The target is a STAS domain-containing protein from an unclassified Streptomyces.

Target sequence: MGIDNGHPDFAPYGTDSLPEHFPPPGRHARSRLDRGVVVVEFCGVIDLSNIPEIRAYTDAVTARHGVRLIVDLRPVEFLDCSTLGVLCRIRRRLLERDGHLALVCVRSWHLGILKAAGLHTLFEPLATLEDAWNHGGATRRQPSRGG

Starting minibinder sequence: MIPYKAGNRFYYIYKKGDKYIVGTKKIEDGKEVVLYRYEYTKEQLKKVLDMSDEEFEIFVKNVD

Here is the predicted structure of the unmutated complex.
Amino acid sequence: MGIDNGHPDFAPYGTDSLPEHFPPPGRHARSRLDRGVVVVEFCGVIDLSNIPEIRAYTDAVTARHGVRLIVDLRPVEFLDCSTLGVLCRIRRRLLERDGHLALVCVRSWHLGILKAAGLHTLFEPLATLEDAWNHGGATRRQPSRGG
Amino acid sequence: MIPYKAGNRFYYIYKKGDKYIVGTKKIEDGKEVVLYRYEYTKEQLKKVLDMSDEEFEIFVKNVD
Repeated sequence: MGIDNGHPDFAPYGTDSLPEHFPPPGRHARSRLDRGVVVVEFCGVIDLSNIPEIRAYTDAVTARHGVRLIVDLRPVEFLDCSTLGVLCRIRRRLLERDGHLALVCVRSWHLGILKAAGLHTLFEPLATLEDAWNHGGATRRQPSRGG
Repeated sequence: MIPYKAGNRFYYIYKKGDKYIVGTKKIEDGKEVVLYRYEYTKEQLKKVLDMSDEEFEIFVKNVD
């Protein structure tokens, strides 16, 4: 039975045009550059059994200074506490590198897990990619200096 | 405990003595099938989740 979400299967648009150091699409994560912001989509079933590959993927995406990242959880079918750990690691790595994180998360189950873990306020999840672009763009537009 | 369901899958976490039990299971033909179940010390759980001290204290306080 095929995937019923209507999106192209992991065929990343312009993989050849991804910024250097972006990993190729994985089974549960893929990324693209959109209007200066990196969008990482998680998908499928994510749990302790596959988290090491996902962590390696997101480490590669968050390795550079100043990355503006949107993590989109809408394609995720299932997540457990291991996904919370990956989100925390992403947030730490971006903060250490003057980056920015916006989280798109709409399913009440996923929002409930964030709230039950006490982590909802850390991530301030948003309902749409458009909100995430506006949030990240508006809050991180600091022309630096002069220097 | 943080219960979570997606379709026929459930995730759970709870404290048992000085260990934390983390697992997932699914419902298949009306029966529960354990997909995985791990027992971790507090420190092992922190390491597996790869959380900072601050993040883990928030997380584990909400499990207890």

All structures and changes in binding described here come from computation, not from measurement.

## Variant 1: Y11E/I58Y

The binder with Y11E/I58Y is predicted to fall far short of the baseline, here the starting design. Binder Y11 originally packs against target F78, D80, C81 and I113, and binder I58 against target G118 and L119. The variant cannot be placed reliably on the target. A carboxylate near target D80 may be repelled, or the larger residue 58 may not fit.

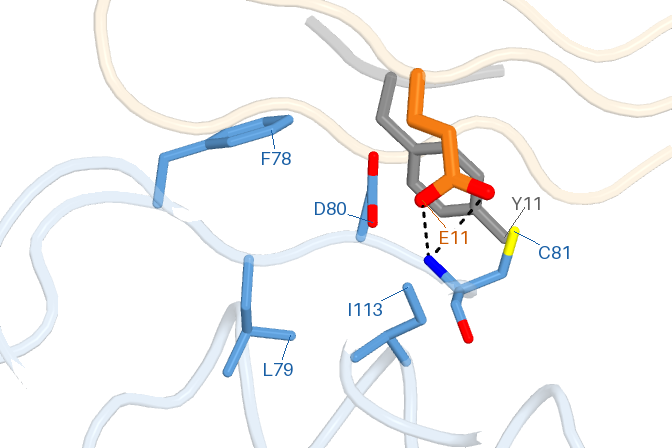
Y11E near target F78, D80, C81 and I113, with the old side chain gray, the new one orange and target residues blue. The close-ups each come from a single predicted structure, whose polar contacts are dashed; the text counts only contacts that most of the models share.

## Variant 2: V48F

The V48F variant shows much poorer predicted binding. Binder V48, in the first helix, only grazes target L48 and R55. Phenylalanine packs against target L48, so lost contact is not the explanation; the ring may be too bulky for this site.

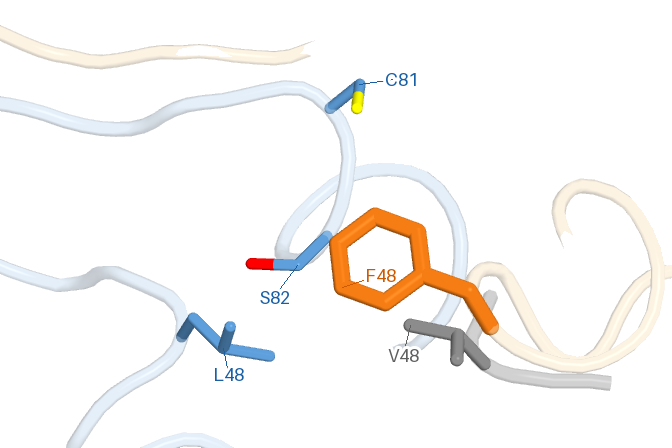
V48F beside target L48, C81 and S82.

## Variant 3: Y11H/Q44E

The target is expected to associate more readily with Y11H/Q44E than with the baseline. In the binder's second strand, H11 gives up the tyrosine's contact with target I113, retains F78, D80 and C81, and adds a hydrogen bond to the C81 backbone. Binder residue 44 makes no lasting contact in either form. Both replacements are carried forward.

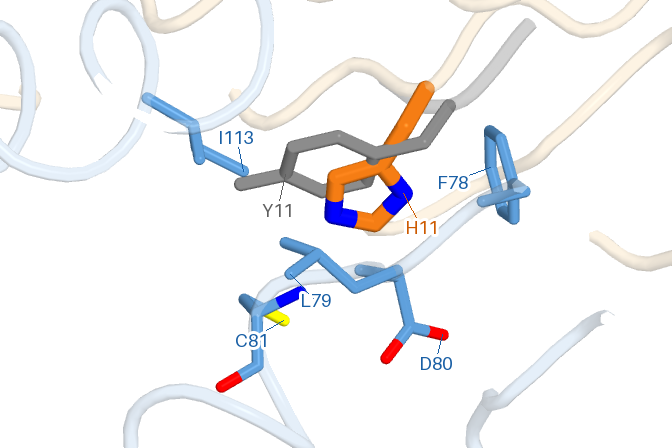
Y11H with target F78, L79, D80, C81 and I113.

## Variant 4: H11Y

The H11Y variant loses predicted affinity. Tyrosine recovers the contact with target I113 but forfeits the hydrogen bond to target C81. Because binder E44 remains, this reversal isolates the benefit of histidine, whose compact, polar ring appears better suited to reaching the target backbone.

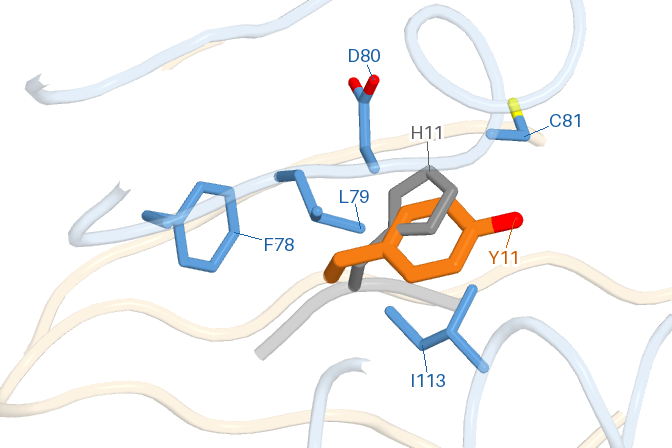
H11Y among target F78, L79, D80, C81 and I113.

## Variant 5: P3T

With P3T, predicted binding improves, and the replacement joins the baseline. Neither side chain has a stable contact with the target, so the contacts offer no explanation. Threonine generally suits β-strands better than proline and may steady the binder's first strand between the interface residues I2 and Y4.

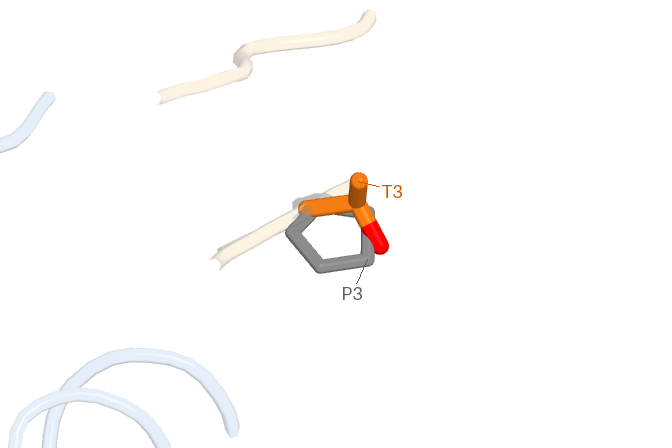
P3T, with no target residue near enough to draw.

## Variant 6: F59L

The binder with F59L roughly matches the baseline in predicted binding and is not adopted. Binder F59, in the second helix, packs against target C81 and A117. Leucine retains only A117, while binder L49 picks up target S82. An aromatic ring seems dispensable here.

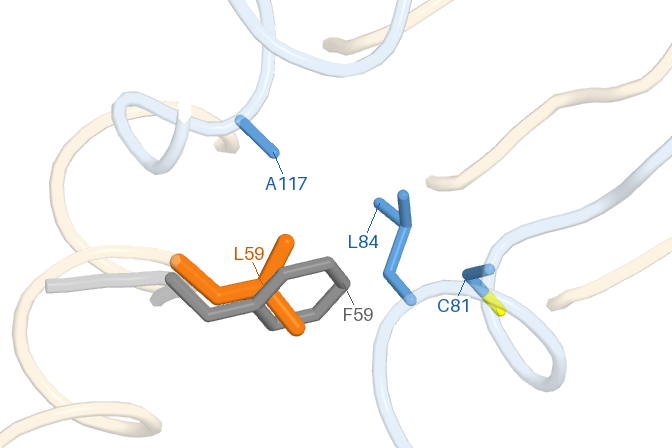
F59L near target C81, L84 and A117.

## Variant 7: H11L/M51D

The H11L/M51D variant shows far poorer computed binding, and no dependable complex emerges. Leucine cannot form the side-chain hydrogen bond that binder H11 makes to target C81. Aspartate puts a charge where the binder's loop residue M51 lay against target L84, G85 and C88, a largely nonpolar patch. Either change could be responsible.

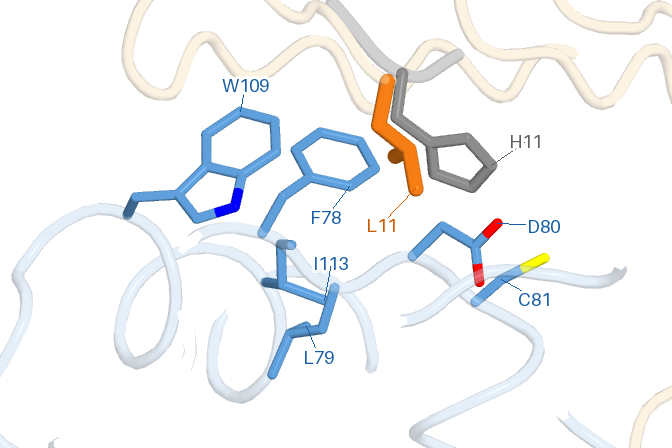
H11L with target F78, L79, D80, C81, W109 and I113.

## Variant 8: D64N

The D64N variant is predicted to associate about as readily as the baseline, which stays unchanged. The binder's terminal residue has no persistent target contact either way. Hydrogen bonds from binder Y4 to target H110 and from binder N62 to the target A117 backbone disappear, suggesting that neither is essential.

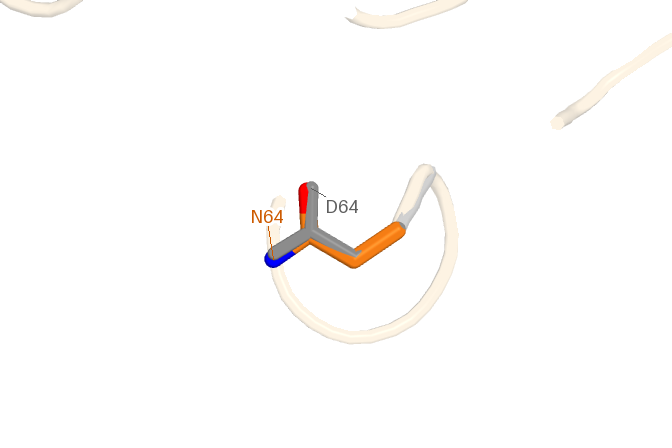
D64N, with no target residue within drawing range.

## Variant 9: Y4L

The Y4L variant gives up predicted affinity. Binder Y4 packs against target F78, L79, W109, H110 and I113 and hydrogen-bonds to H110. Leucine keeps W109 and I113 and adds G112, but loses the rest. This broad, partly aromatic surface probably needs a larger, flatter side chain.

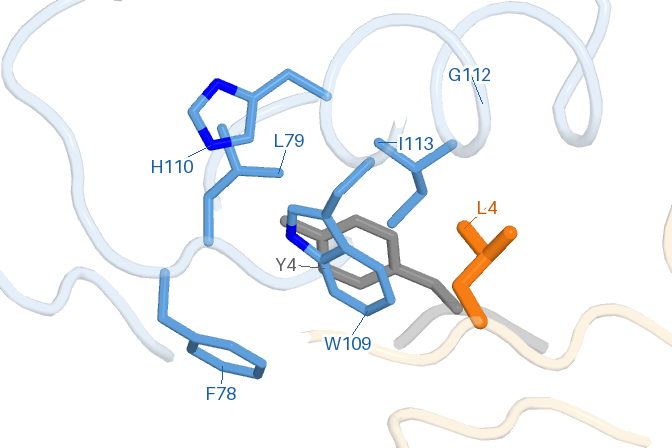
Y4L among target F78, L79, W109, H110, G112 and I113.

## Variant 10: Y4F/V48A

With Y4F/V48A, predicted binding weakens sharply. Binder F4 still packs against target F78, W109 and I113 but, lacking the hydroxyl, loses the hydrogen bond along with the L79 and H110 contacts. Binder A48 skims target R55 and no longer reaches target L48. The loss cannot be assigned to either replacement alone.

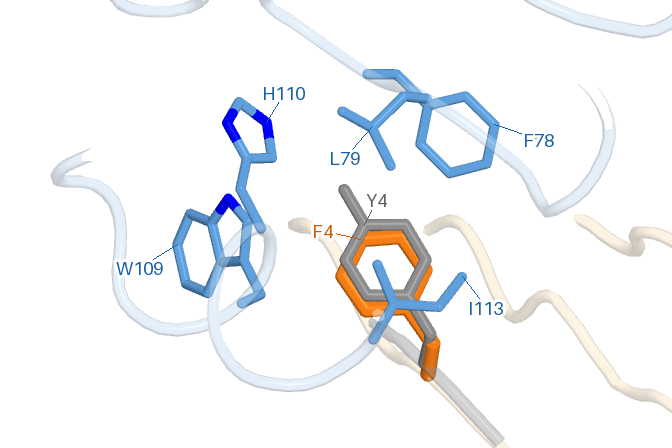
Y4F with target F78, L79, W109, H110 and I113.

## Variant 11: R9Y/Y38K

The binder with R9Y/Y38K is predicted to underperform the baseline. Binder R9 spans target V45 and F78, whereas tyrosine reaches only F78. In the binder's fourth strand, Y38 packs against target L48, but lysine finds no steady partner. Both replacements reduce coverage of hydrophobic target residues, which may explain the decline.

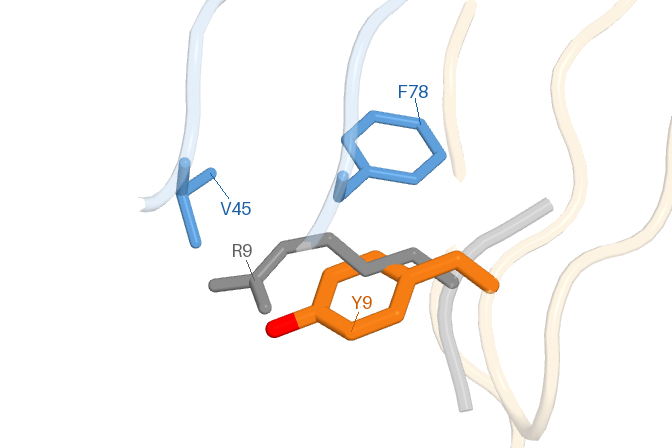
R9Y beside target V45 and F78.

## Variant 12: I2V

The I2V variant shows poorer predicted binding. Binder I2 rests on target A116 and A117, while valine, one carbon shorter, reaches only A116. The hydrogen bond from binder N62 also disappears, but its loss was tolerated with D64N, so reduced packing is the likelier cause.

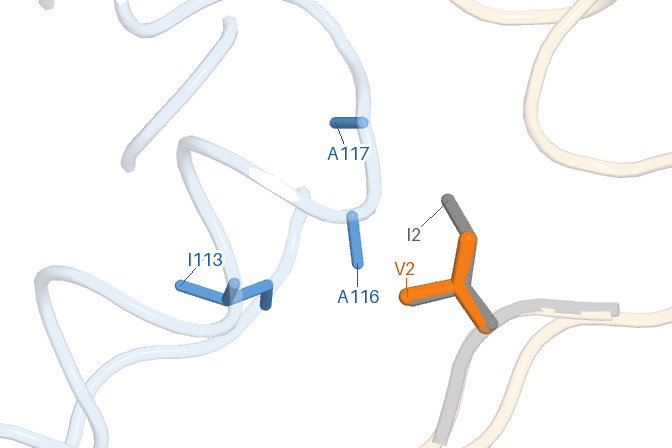
I2V near target I113, A116 and A117.

## Variant 13: K5M/V22M

The target is expected to bind K5M/V22M more readily than the baseline, and both replacements are retained. Binder residue 5 only brushes target W109, before and after. In the third strand, binder M22 adds a glancing contact with target L48 to valine's marginal one with C81. Elsewhere, binder L49 gains target S82, while binder I13, M51 and N62 lose interactions. These shifts do not clearly explain the gain or credit either methionine.

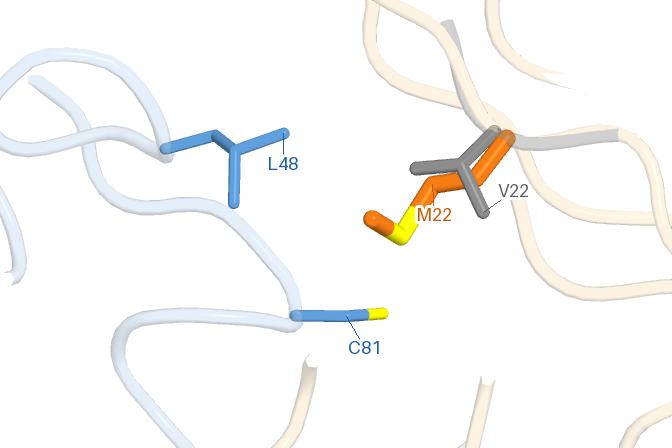
V22M with target L48 and C81.

## Variant 14: A6S/M51I

The A6S/M51I variant loses much predicted affinity. Binder S6 preserves alanine's packing against target F78 and W109 and adds a hydrogen bond to the target E77 backbone. Binder I51, like methionine, contacts target C88. The contacts leave the drop unexplained, although a hydroxyl against aromatic rings or a branched residue in the loop could be unfavorable.

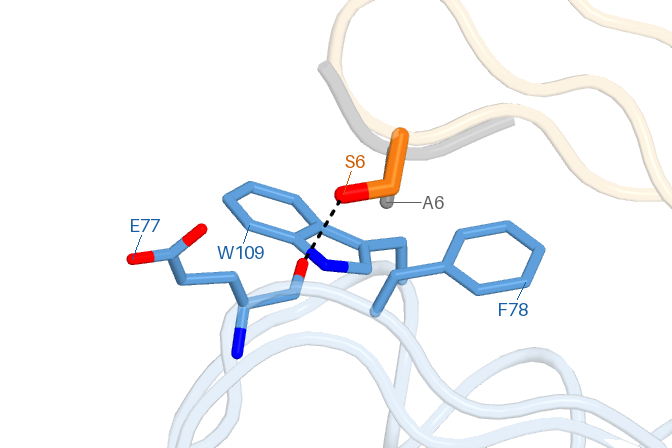
A6S beside target E77, F78 and W109.

## Variant 15: I13V/V48I

With I13V/V48I, predicted binding holds about steady, and the baseline stands. Marginal contacts become firmer for both binder V13, with target C81, and binder I48, with target L48. In this pairing, position 48 tolerates modest aliphatic growth, in contrast to phenylalanine, but the extra packing brings no evident benefit.

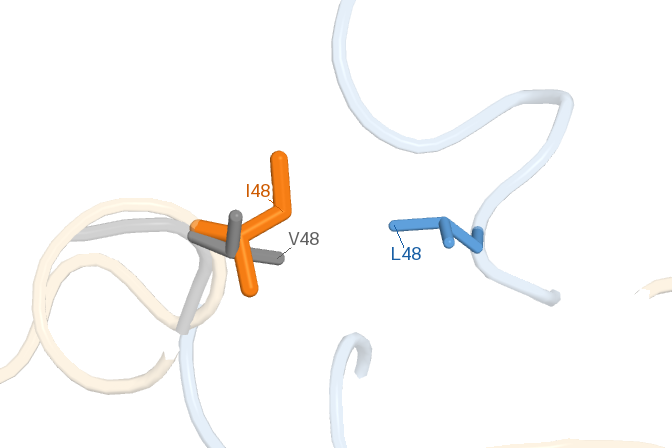
V48I next to target L48.

## Variant 16: I2D/F59K

The binder with I2D/F59K is predicted to trail the baseline by a wide margin and has no trustworthy bound arrangement. Binder I2 had covered target I113, A116 and A117, and binder F59 target C81 and A117. Both replacements bring charge to a nonpolar surface, where shedding water is probably costly.

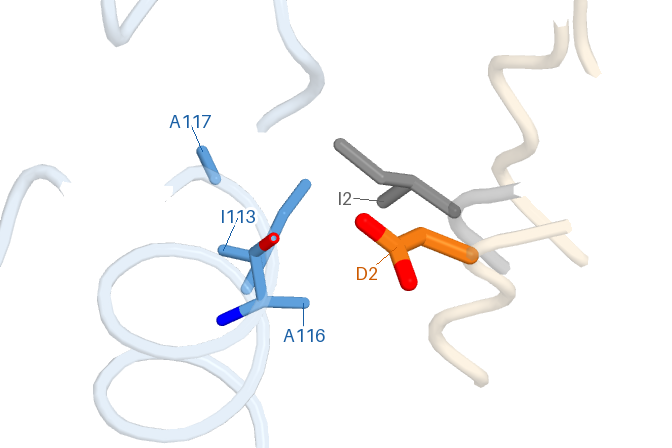
I2D, overlaid on the earlier design's pose, with target I113, A116 and A117.

## Variant 17: I2M/E55F

The I2M/E55F variant shows much poorer predicted binding. Binder M2 keeps target A116 and A117 but loses I113. Binder F55 packs against target C88, R91 and L122, giving up glutamate's salt bridge to target R92. The new packing apparently fails to offset these losses, whose separate costs are unknown.

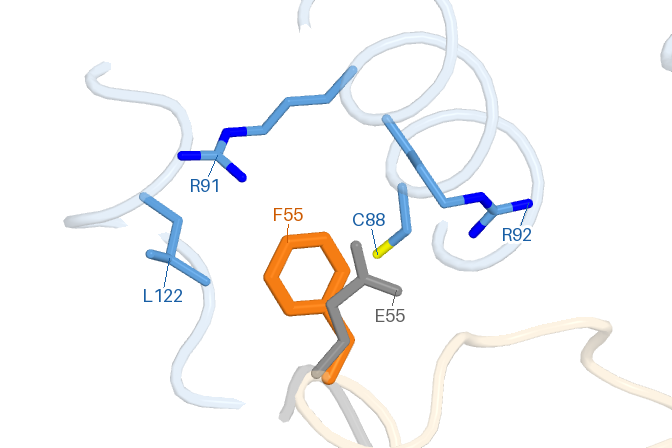
E55F among target C88, R91, R92 and L122.

## Final design and target preferences

The best design carries P3T/K5M/Y11H/V22M/Q44E and is predicted to bind far better than the starting design, with a confidently modelled interface.

Final sequence: MITYMAGNRFHYIYKKGDKYIMGTKKIEDGKEVVLYRYEYTKEELKKVLDMSDEEFEIFVKNVD

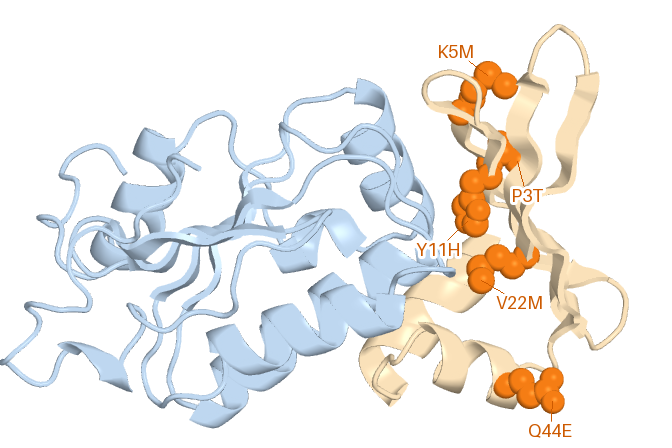
The whole final complex, with the target pale blue, the binder pale orange and side chains that differ from the start as orange spheres.

The predictions favor a binder whose strands cover the target's hydrophobic surface: isoleucine at binder position 2 against target I113, A116 and A117, tyrosine at 4 against target F78, L79, W109 and I113, and histidine at 11 hydrogen-bonding to the target C81 backbone. Threonine is preferred to proline at binder position 3. Evidence from paired replacements also supports binder A6 and R9 around target F78, binder Y38 on target L48, and the methionine pair at 5 and 22.

On the binder's helical side, the models favor valine or isoleucine at 48, methionine at 51 against target C88, and phenylalanine or leucine at 59 against target A117. Acidic residues complement the target's arginines: binder E55 pairs with R92, and binder D50, never varied, with R55, R89 and R92. The predictions argue against smaller aliphatic residues at binder positions 2 and 4, phenylalanine at 48 and, from paired changes only, new charges at 2, 11, 51 or 59 and removal of the E55 salt bridge.